The binder, a nanobody, covers a mostly helical face of a stress protein from Lachnospiraceae, along with neighbouring loops and the edge of a strand. Every structure and change in binding described here is a prediction, not a measurement.

Target: MLKHIVMWNIKKEVKDVEKVKREAKEAIEGLYGKVPAIQKITFVTETLPSSNMDVAVIAEVKDEEALKAYATHPLHVEAGEKFIRPFMENRSCIDFFY

Starting binder: DVQLQESGGGLVQAGGSLRLSCAASGSLDSGFVLGWWRQAPGKEREFVARIGLGDDIYLADSVKGRFTISIDSAENTLALQMNRLKPEDTAVYYCFATYYNDYWGQGTQVTVSS

Here is the predicted structure of the unmutated complex.
């Protein structure tokens, strides 16, 4: 199994941070069952004060081939265009087998 | 690692055309989703066009019928042909590529005068 974890900050210019978080969470978690490569997906919006990142996605896929299928899937691409890339910055990513 | 550099921006009158090019420091293979974004002063960065896996092309509604996106494999460049330009197309245009990581170009200014 492969974990794909991506973290972002929300841009300072964003006025309605809670709306951005909610809509991103709904869009990203809603890919489950629509993008066949996704074994499990969670979009984190509630963080502790020790965090220096605002949001994260934690996706589980079978292997590197499945990760490619997830990353390039039209529904995933569209969700990123609408709900992530306009509002997020400081993207950091870690991928690993477990 | 991919480095992206845009060219072809400039000043053009409304109704005119421009062709933007994006040179990449590595091969633009079929694994990447390739595209163009733009940002006007005081606005959020917005999607313009992409080519996805399997040459799936999608254009924003505001540019459909006017803009064309393409890849020149021989020159390893991504192109955006912009026709019938309008003042609202004025923005900095960014080349964008994503696979597992996002890569952005530095941007090229497009200014459309009335």
């Amino acid at each position: 199994m492969l974990k794909h974890i991506v973290m972002w900050n929300i841009k300072k210019e964003v006025k309605d941070v809670e709306k951005v978080k909610r809509e991103a969470k709904e869009a990203i978690e809603g890919l489950y069952g629509k993008v066949p490569a996704i074994q499990k997906i969670t979009f984190v919006t509630e963080t502790l004060p020790s965090s220096n990142m605002d949001v994260a996605v934690i996706a589980e896929v079978k292997d590197e081939e499945a990760l490619k299928a997830y990353a390039t899937h039209p529904l995933h691409v569209e969700a990123g265009e609408k709900f992530i890339r306009p509002f997020m910055e400081n993207r950091s990513c870690i991928d690993f087998f477990y | 690692d991919v480095q992206l550099q845009e060219s072809g921006g400039g000043l053009v009158q409304a109704g005119g055309s421009l062709r933007l090019s994006c040179a990449a420091s590595g091969s633009l293979d079929s694994g990447f989703v390739l595209g163009w974004w733009r940002q006007a002063p005081g606005k959020e960065r917005e999607f313009v066009a992409r080519i996805g896996l399997g040459d799936d092309i999608y254009l924003a509604d505001s540019v459909k019928g006017r803009f064309t996106i393409s890849i020149d494999s021989a020159e390893n460049t991504l192109a955006l042909q912009m026709n019938r330009l309008k003042p609202e197309d004025t923005a900095v245009y960014y080349c964008f590529a994503t696979y597992y990581n996002d890569y952005w170009g530095q941007g090229t200014q497009v200014t459309v005068s009335s």

Numbering runs sequentially along each chain, without an antibody scheme. The target's helices present E64, L67, K68, A71, T72, V77 and E81, with R85 and R91 in loops nearby. Every swap is in the binder, and the starting design is the first lead.

## Trial 1: Y58K, D102E

Modelled with the target, the Y58K/D102E variant is seemingly a far stronger binder. In CDR2, Y58 has no steady contact, whereas K58 forms a salt bridge with target E81. In CDR3, the longer E102 keeps the aspartate's bridge to target R85 and adds one to R91. Binder F32 also settles against the helix as Y99 leaves it. Better charge pairing probably explains the gain, and both swaps are kept.

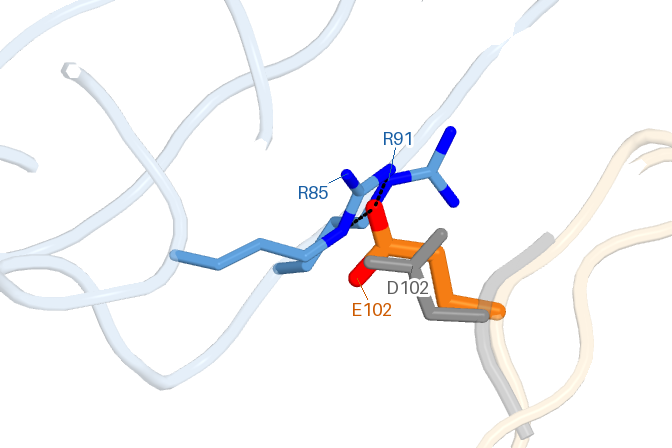
D102E beside target R85 and R91, with the old side chain gray, the new one orange and target residues blue. These views use one predicted model apiece and draw its polar contacts as dashes; the description keeps to bonds found in a majority of the models.

## Trial 2: F32Y, L34V

The predicted effect of F32Y and L34V is a large drop in binding relative to the current lead. In CDR1, F32 rests on target K68, A71 and T72, but Y32 loses this hold, perhaps because its hydroxyl fits poorly. Neither residue at binder position 34 makes steady contact.

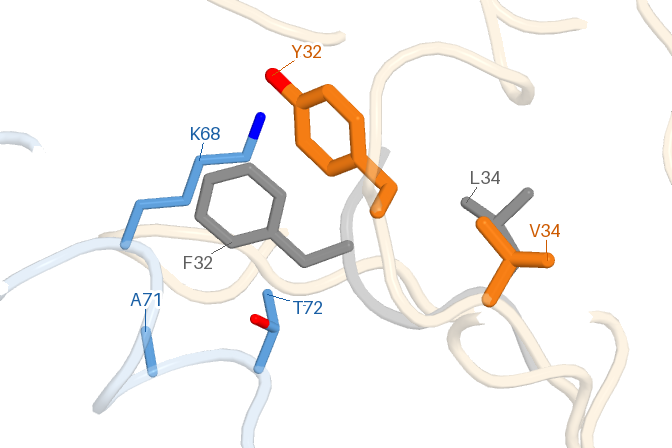
F32Y and L34V with target K68, A71 and T72.

## Trial 3: L53F, E102R

When it comes to L53F and E102R, predicted binding gets much worse, and no reliable complex emerges. Arginine replaces the acidic partner of target R85 and R91, probably turning attraction into repulsion. Phenylalanine also adds bulk where CDR2's L53 meets target T72.

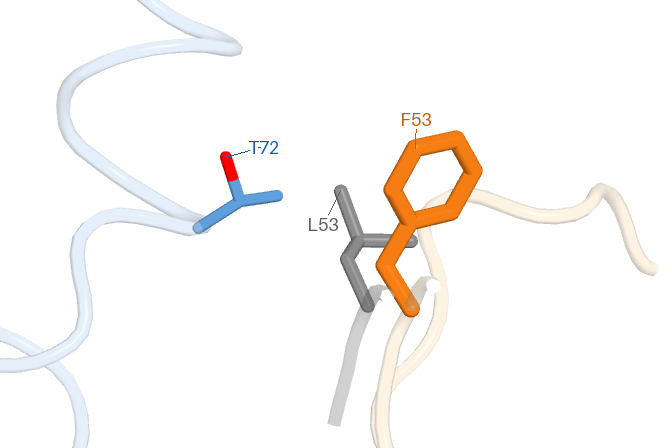
L53F near target T72, overlaid on the earlier pose.

## Trial 4: R50K, Y100S

Carrying R50K and Y100S, the binder is predicted to be far weaker, with its placement uncertain. In the lead, CDR2's R50 lies on target V77 and bridges E78 and E81; lysine keeps the charge but lacks the broad guanidinium group. Serine removes the CDR3 ring covering target L67 and K68. Either loss could matter.

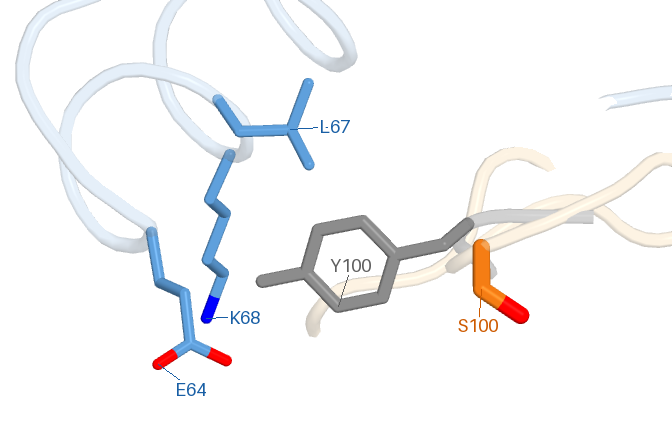
Y100S near target E64, L67 and K68, overlaid on the earlier pose.

## Trial 5: F96W, T98I

With F96W and T98I, the binder is expected to bind more tightly. In CDR3, W96 lies against target R85, as phenylalanine does. T98 only grazes R85, whereas I98 packs against target A71 and T72, a small patch suited to a nonpolar side chain. Binder V33, Y99 and Y100 gain helix contacts while F32 loses its own, so F32's packing appears dispensable here. Both swaps join the lead.

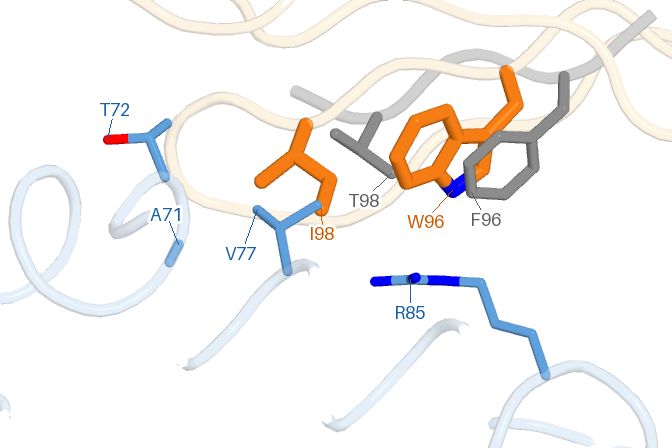
T98I and F96W with target A71, T72, V77 and R85.

## Trial 6: G31L, Y99N, Y100D, N101E

On the matter of G31L, Y99N, Y100D and N101E, predicted binding suffers badly, leaving no dependable pose. The tyrosines that flank target K68 are gone, and D100 puts an acid near target E64. N101, which hydrogen-bonds to target R91 and touches C93, is also replaced, while leucine may crowd CDR1 near T72. The blame cannot be divided.

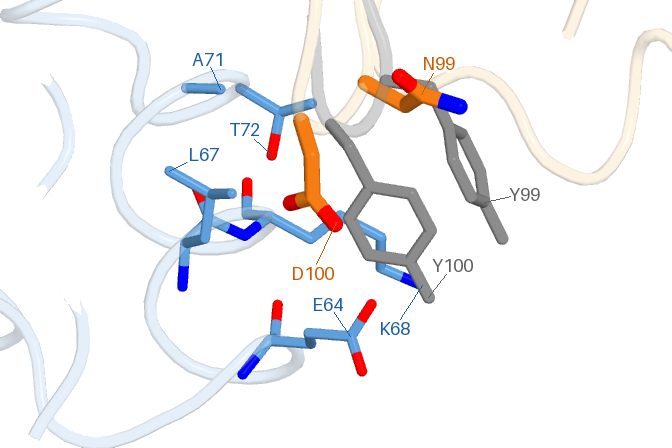
Y100D and Y99N near target E64, L67 and K68, overlaid on the earlier pose.

## Trial 7: L28I, L53V

The modelled L28I/L53V variant seemingly binds about as well as the current lead. Position 28, in CDR1, has no steady contact before or after. The shorter V53 only brushes target T72, apparently at little cost. The lead is unchanged.

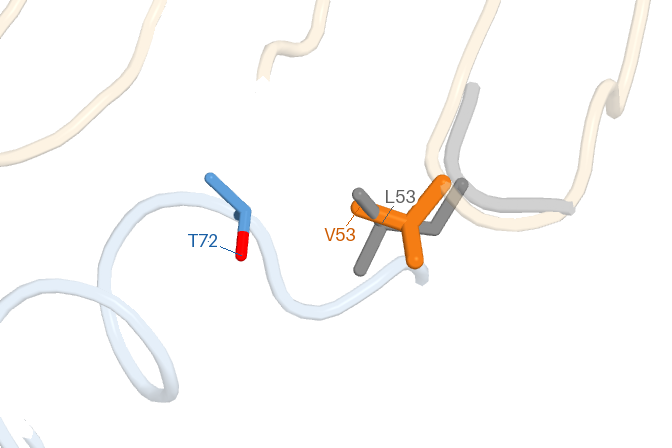
L53V beside target T72.

## Trial 8: L28I, L34V, L53V, D55G

The computed effect of L28I, L34V, L53V and D55G is improved binding. V53 packs against target T72 as leucine does, and the backbone of binder G31 gains a hydrogen bond to target K68. Positions 28, 34 and 55 make no steady contact either way. Set beside trial 7, this suggests that L34V, D55G or both help indirectly, perhaps by adjusting the loops. It also points to F32Y as the likelier problem in trial 2. All four swaps are kept.

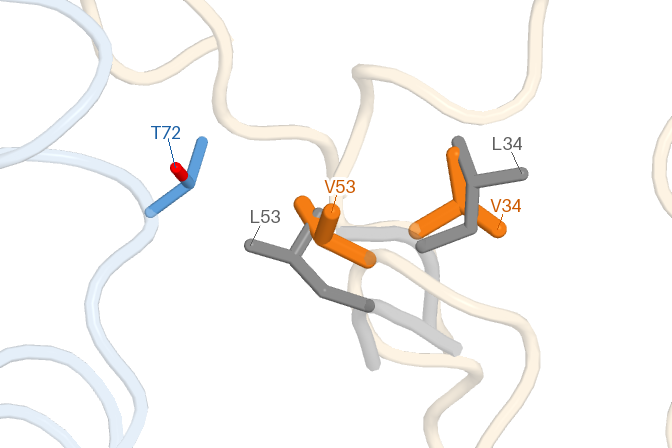
L53V and L34V with target T72.

## Trial 9: V33I, R50L

As for V33I and R50L, predicted binding falls sharply, and the binder cannot be placed with confidence. Leucine cannot reproduce R50's salt bridge to target E81. Isoleucine enlarges CDR1's V33, which already sits against target T72 and V77.

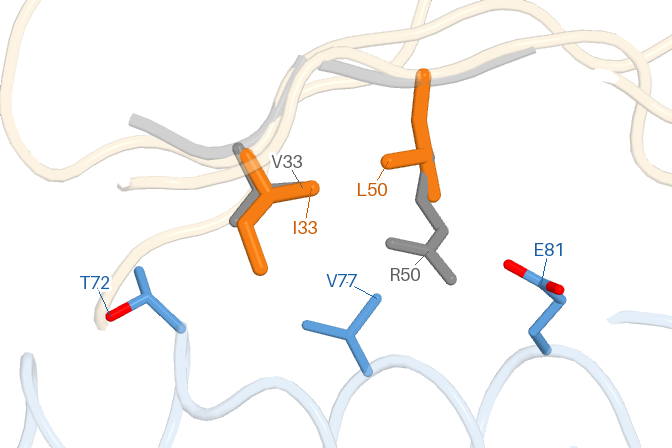
V33I and R50L near target T72, V77 and E81, overlaid on the earlier pose.

## Trial 10: G31V, I98T

Carrying G31V and I98T, the binder is computed to be far weaker than the current lead. V31 loses glycine's backbone hydrogen bond to target K68, and T98 only skims A71 and T72. Binder Y99 gains a hydrogen bond to K68, but N101 and E102 lose packing, suggesting a wider loosening of CDR3.

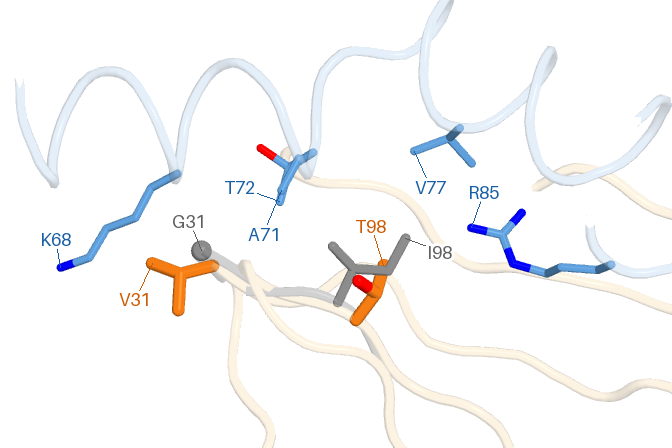
I98T and G31V with target K68, A71 and T72.

## Trial 11: G31F, V33H, R50E, E102K

With G31F, V33H, R50E and E102K, much weaker binding is expected, and no credible pose is found. The charge reversals would set E50 against target E81 and K102 against target R85. Rings also replace the small CDR1 residues that approach target K68, T72 and V77.

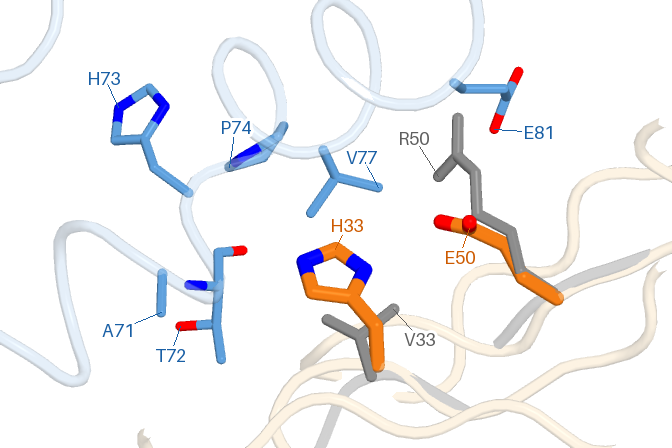
V33H and R50E near target T72, V77 and E81, overlaid on the earlier pose.

## Trial 12: K58Y, I98T

With K58Y and I98T, predicted binding suffers. Tyrosine gives up the salt bridge to target E81, and threonine again has little contact with A71 and T72. Binder E102 regains its bridge to target R91 but loses packing on R85, and G31's hydrogen bond disappears. The result supports K58 and I98 without separating their contributions.

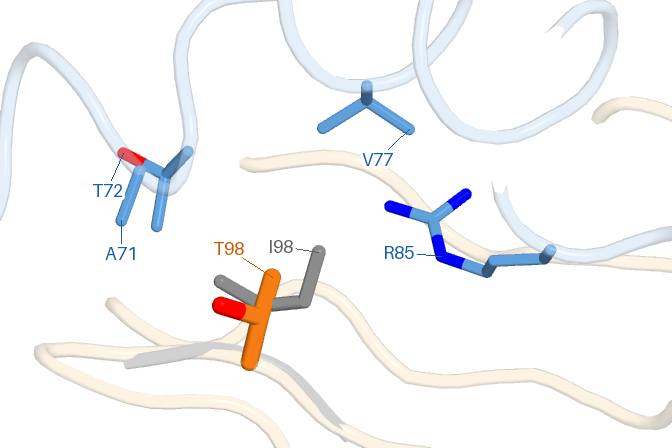
I98T with target A71, T72, V77 and R85.

## Trial 13: R50V, I98N

The R50V/I98N variant is modelled as a far weaker binder, without a settled position. Valine removes a charged partner of target E81, while asparagine puts a polar amide where isoleucine covers A71 and T72. Both are plausible mismatches.

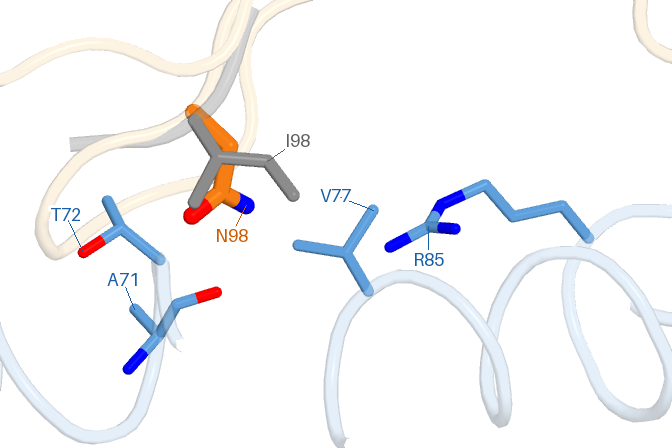
I98N near target A71 and T72, overlaid on the earlier pose.

## Trial 14: R50K, W96N, Y99L, E102D

The predicted effect of R50K, W96N, Y99L and E102D is greatly reduced binding, with no trustworthy complex. Charges are preserved, but the partners of target E81 and R85 become shorter, and the rings lying against R85 and K68 are lost. Charge alone appears insufficient.

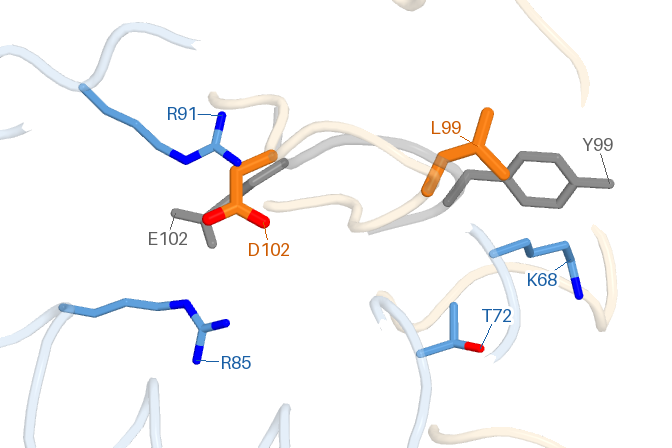
Y99L and E102D near target K68, R85 and R91, overlaid on the earlier pose.

## Trial 15: K58R, W96Y, I98Y, Y100L

When it comes to K58R, W96Y, I98Y and Y100L, predicted binding gets far worse. R58 still bridges target E81 but approaches the like-charged K82. Y96 leaves target R85, and Y98 touches A71 without T72. L100 keeps target L67 and gains a backbone hydrogen bond to R91, but loses E64 and K68. Binder G31, V33 and N101 also shed contacts, suggesting a poorer fit overall.

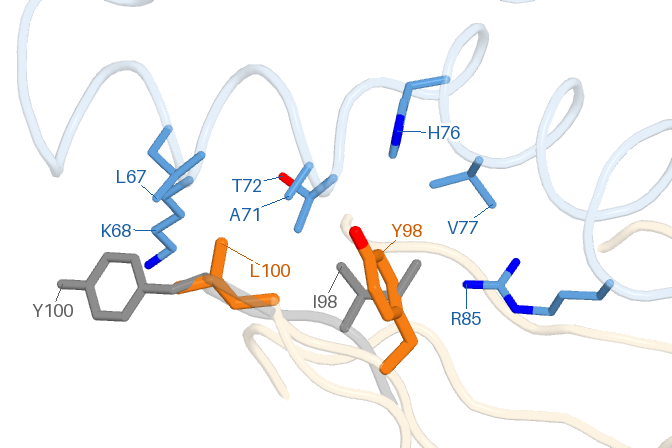
Y100L and I98Y with target L67, K68, A71 and T72.

## Trial 16: V33R, E102Y

Carrying V33R and E102Y, the binder is predicted to be much weaker, and its pose is unresolved. A long, charged arginine probably fits badly where valine meets target T72 and V77. Tyrosine removes the negative charge facing target R85.

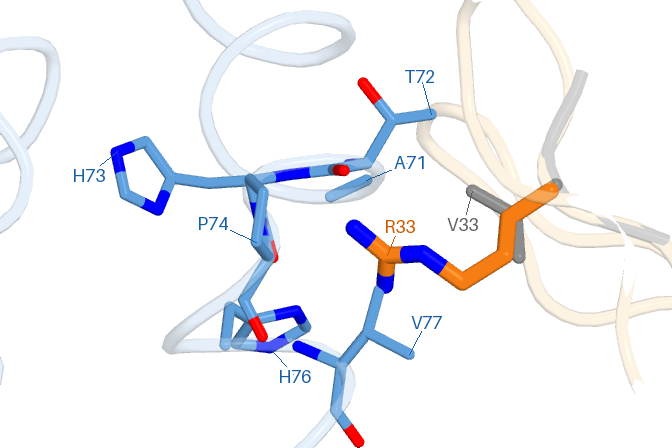
V33R near target T72 and V77, overlaid on the earlier pose.

## Trial 17: R50G, Y99R

With R50G and Y99R, the binder is expected to bind far less tightly, and its placement is doubtful. Glycine removes the side chain spanning target V77 and E81. Arginine replaces the ring against target K68 with a like charge, probably inviting repulsion.

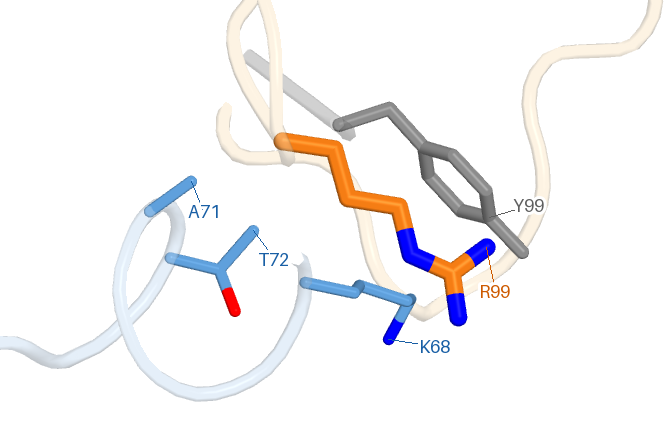
Y99R near target K68, A71 and T72, overlaid on the earlier pose.

## Trial 18: R50S, K58W

On the matter of R50S and K58W, predicted binding suffers heavily, with no convincing pose. Neither replacement is charged, so target E81 is left without its salt-bridge partners in CDR2.

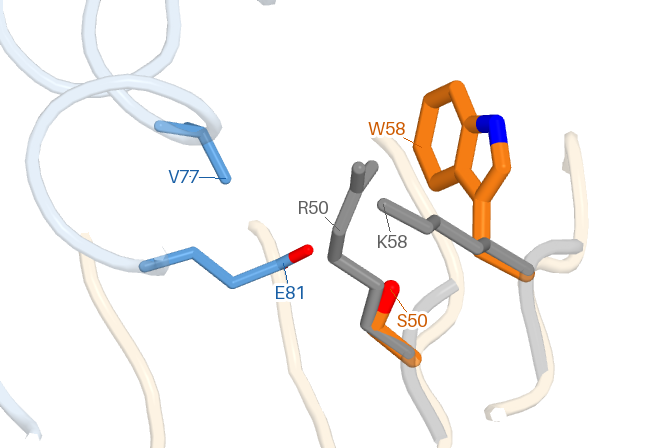
K58W and R50S near target V77 and E81, overlaid on the earlier pose.

## What the target wants

The best design comes from trial 8 and carries L28I, L34V, L53V, D55G, Y58K, F96W, T98I and D102E. It has a confidently modelled interface and is predicted to bind far better than the start.

Final binder: DVQLQESGGGLVQAGGSLRLSCAASGSIDSGFVVGWWRQAPGKEREFVARIGVGGDIKLADSVKGRFTISIDSAENTLALQMNRLKPEDTAVYYCWAIYYNEYWGQGTQVTVSS

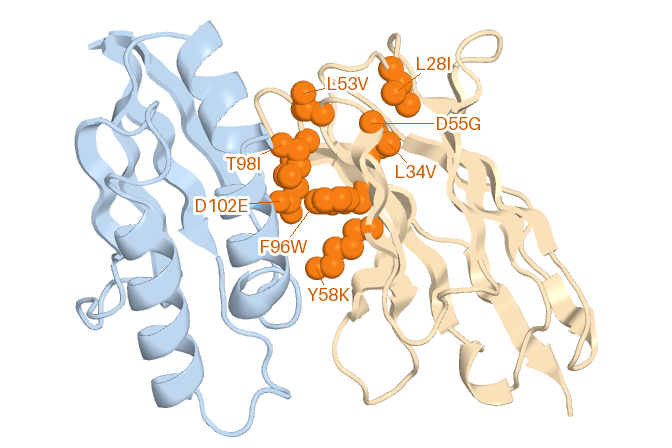
The final complex, with the target pale blue, the binder pale orange and side chains that differ from the start as orange spheres.

The predictions favor matched charges around a compact nonpolar patch. Target E81 pairs with binder R50 and K58, while the R85/R91 region suits glutamate at binder position 102, with N101 hydrogen-bonding alongside. Every variant replacing R50 fares far worse, even with lysine, although each carries other swaps.

Target A71, T72 and V77 suit modest aliphatic side chains: binder V33, I98 and V53, where leucine also serves. Aromatic residues cover the longer target side chains, with Y99 and Y100 against K68, and W96 against R85. Framework W37, F47 and W104 add packing around E81 and R85, though they are never varied. Glycine at binder position 31 lets the backbone reach K68.

The predictions argue against like charges facing E81, R85 or K68, against removing the CDR3 rings, and against bulky or polar replacements at binder positions 33 and 98. Because the swaps come in groups, these patterns are firmer than the case for any single residue.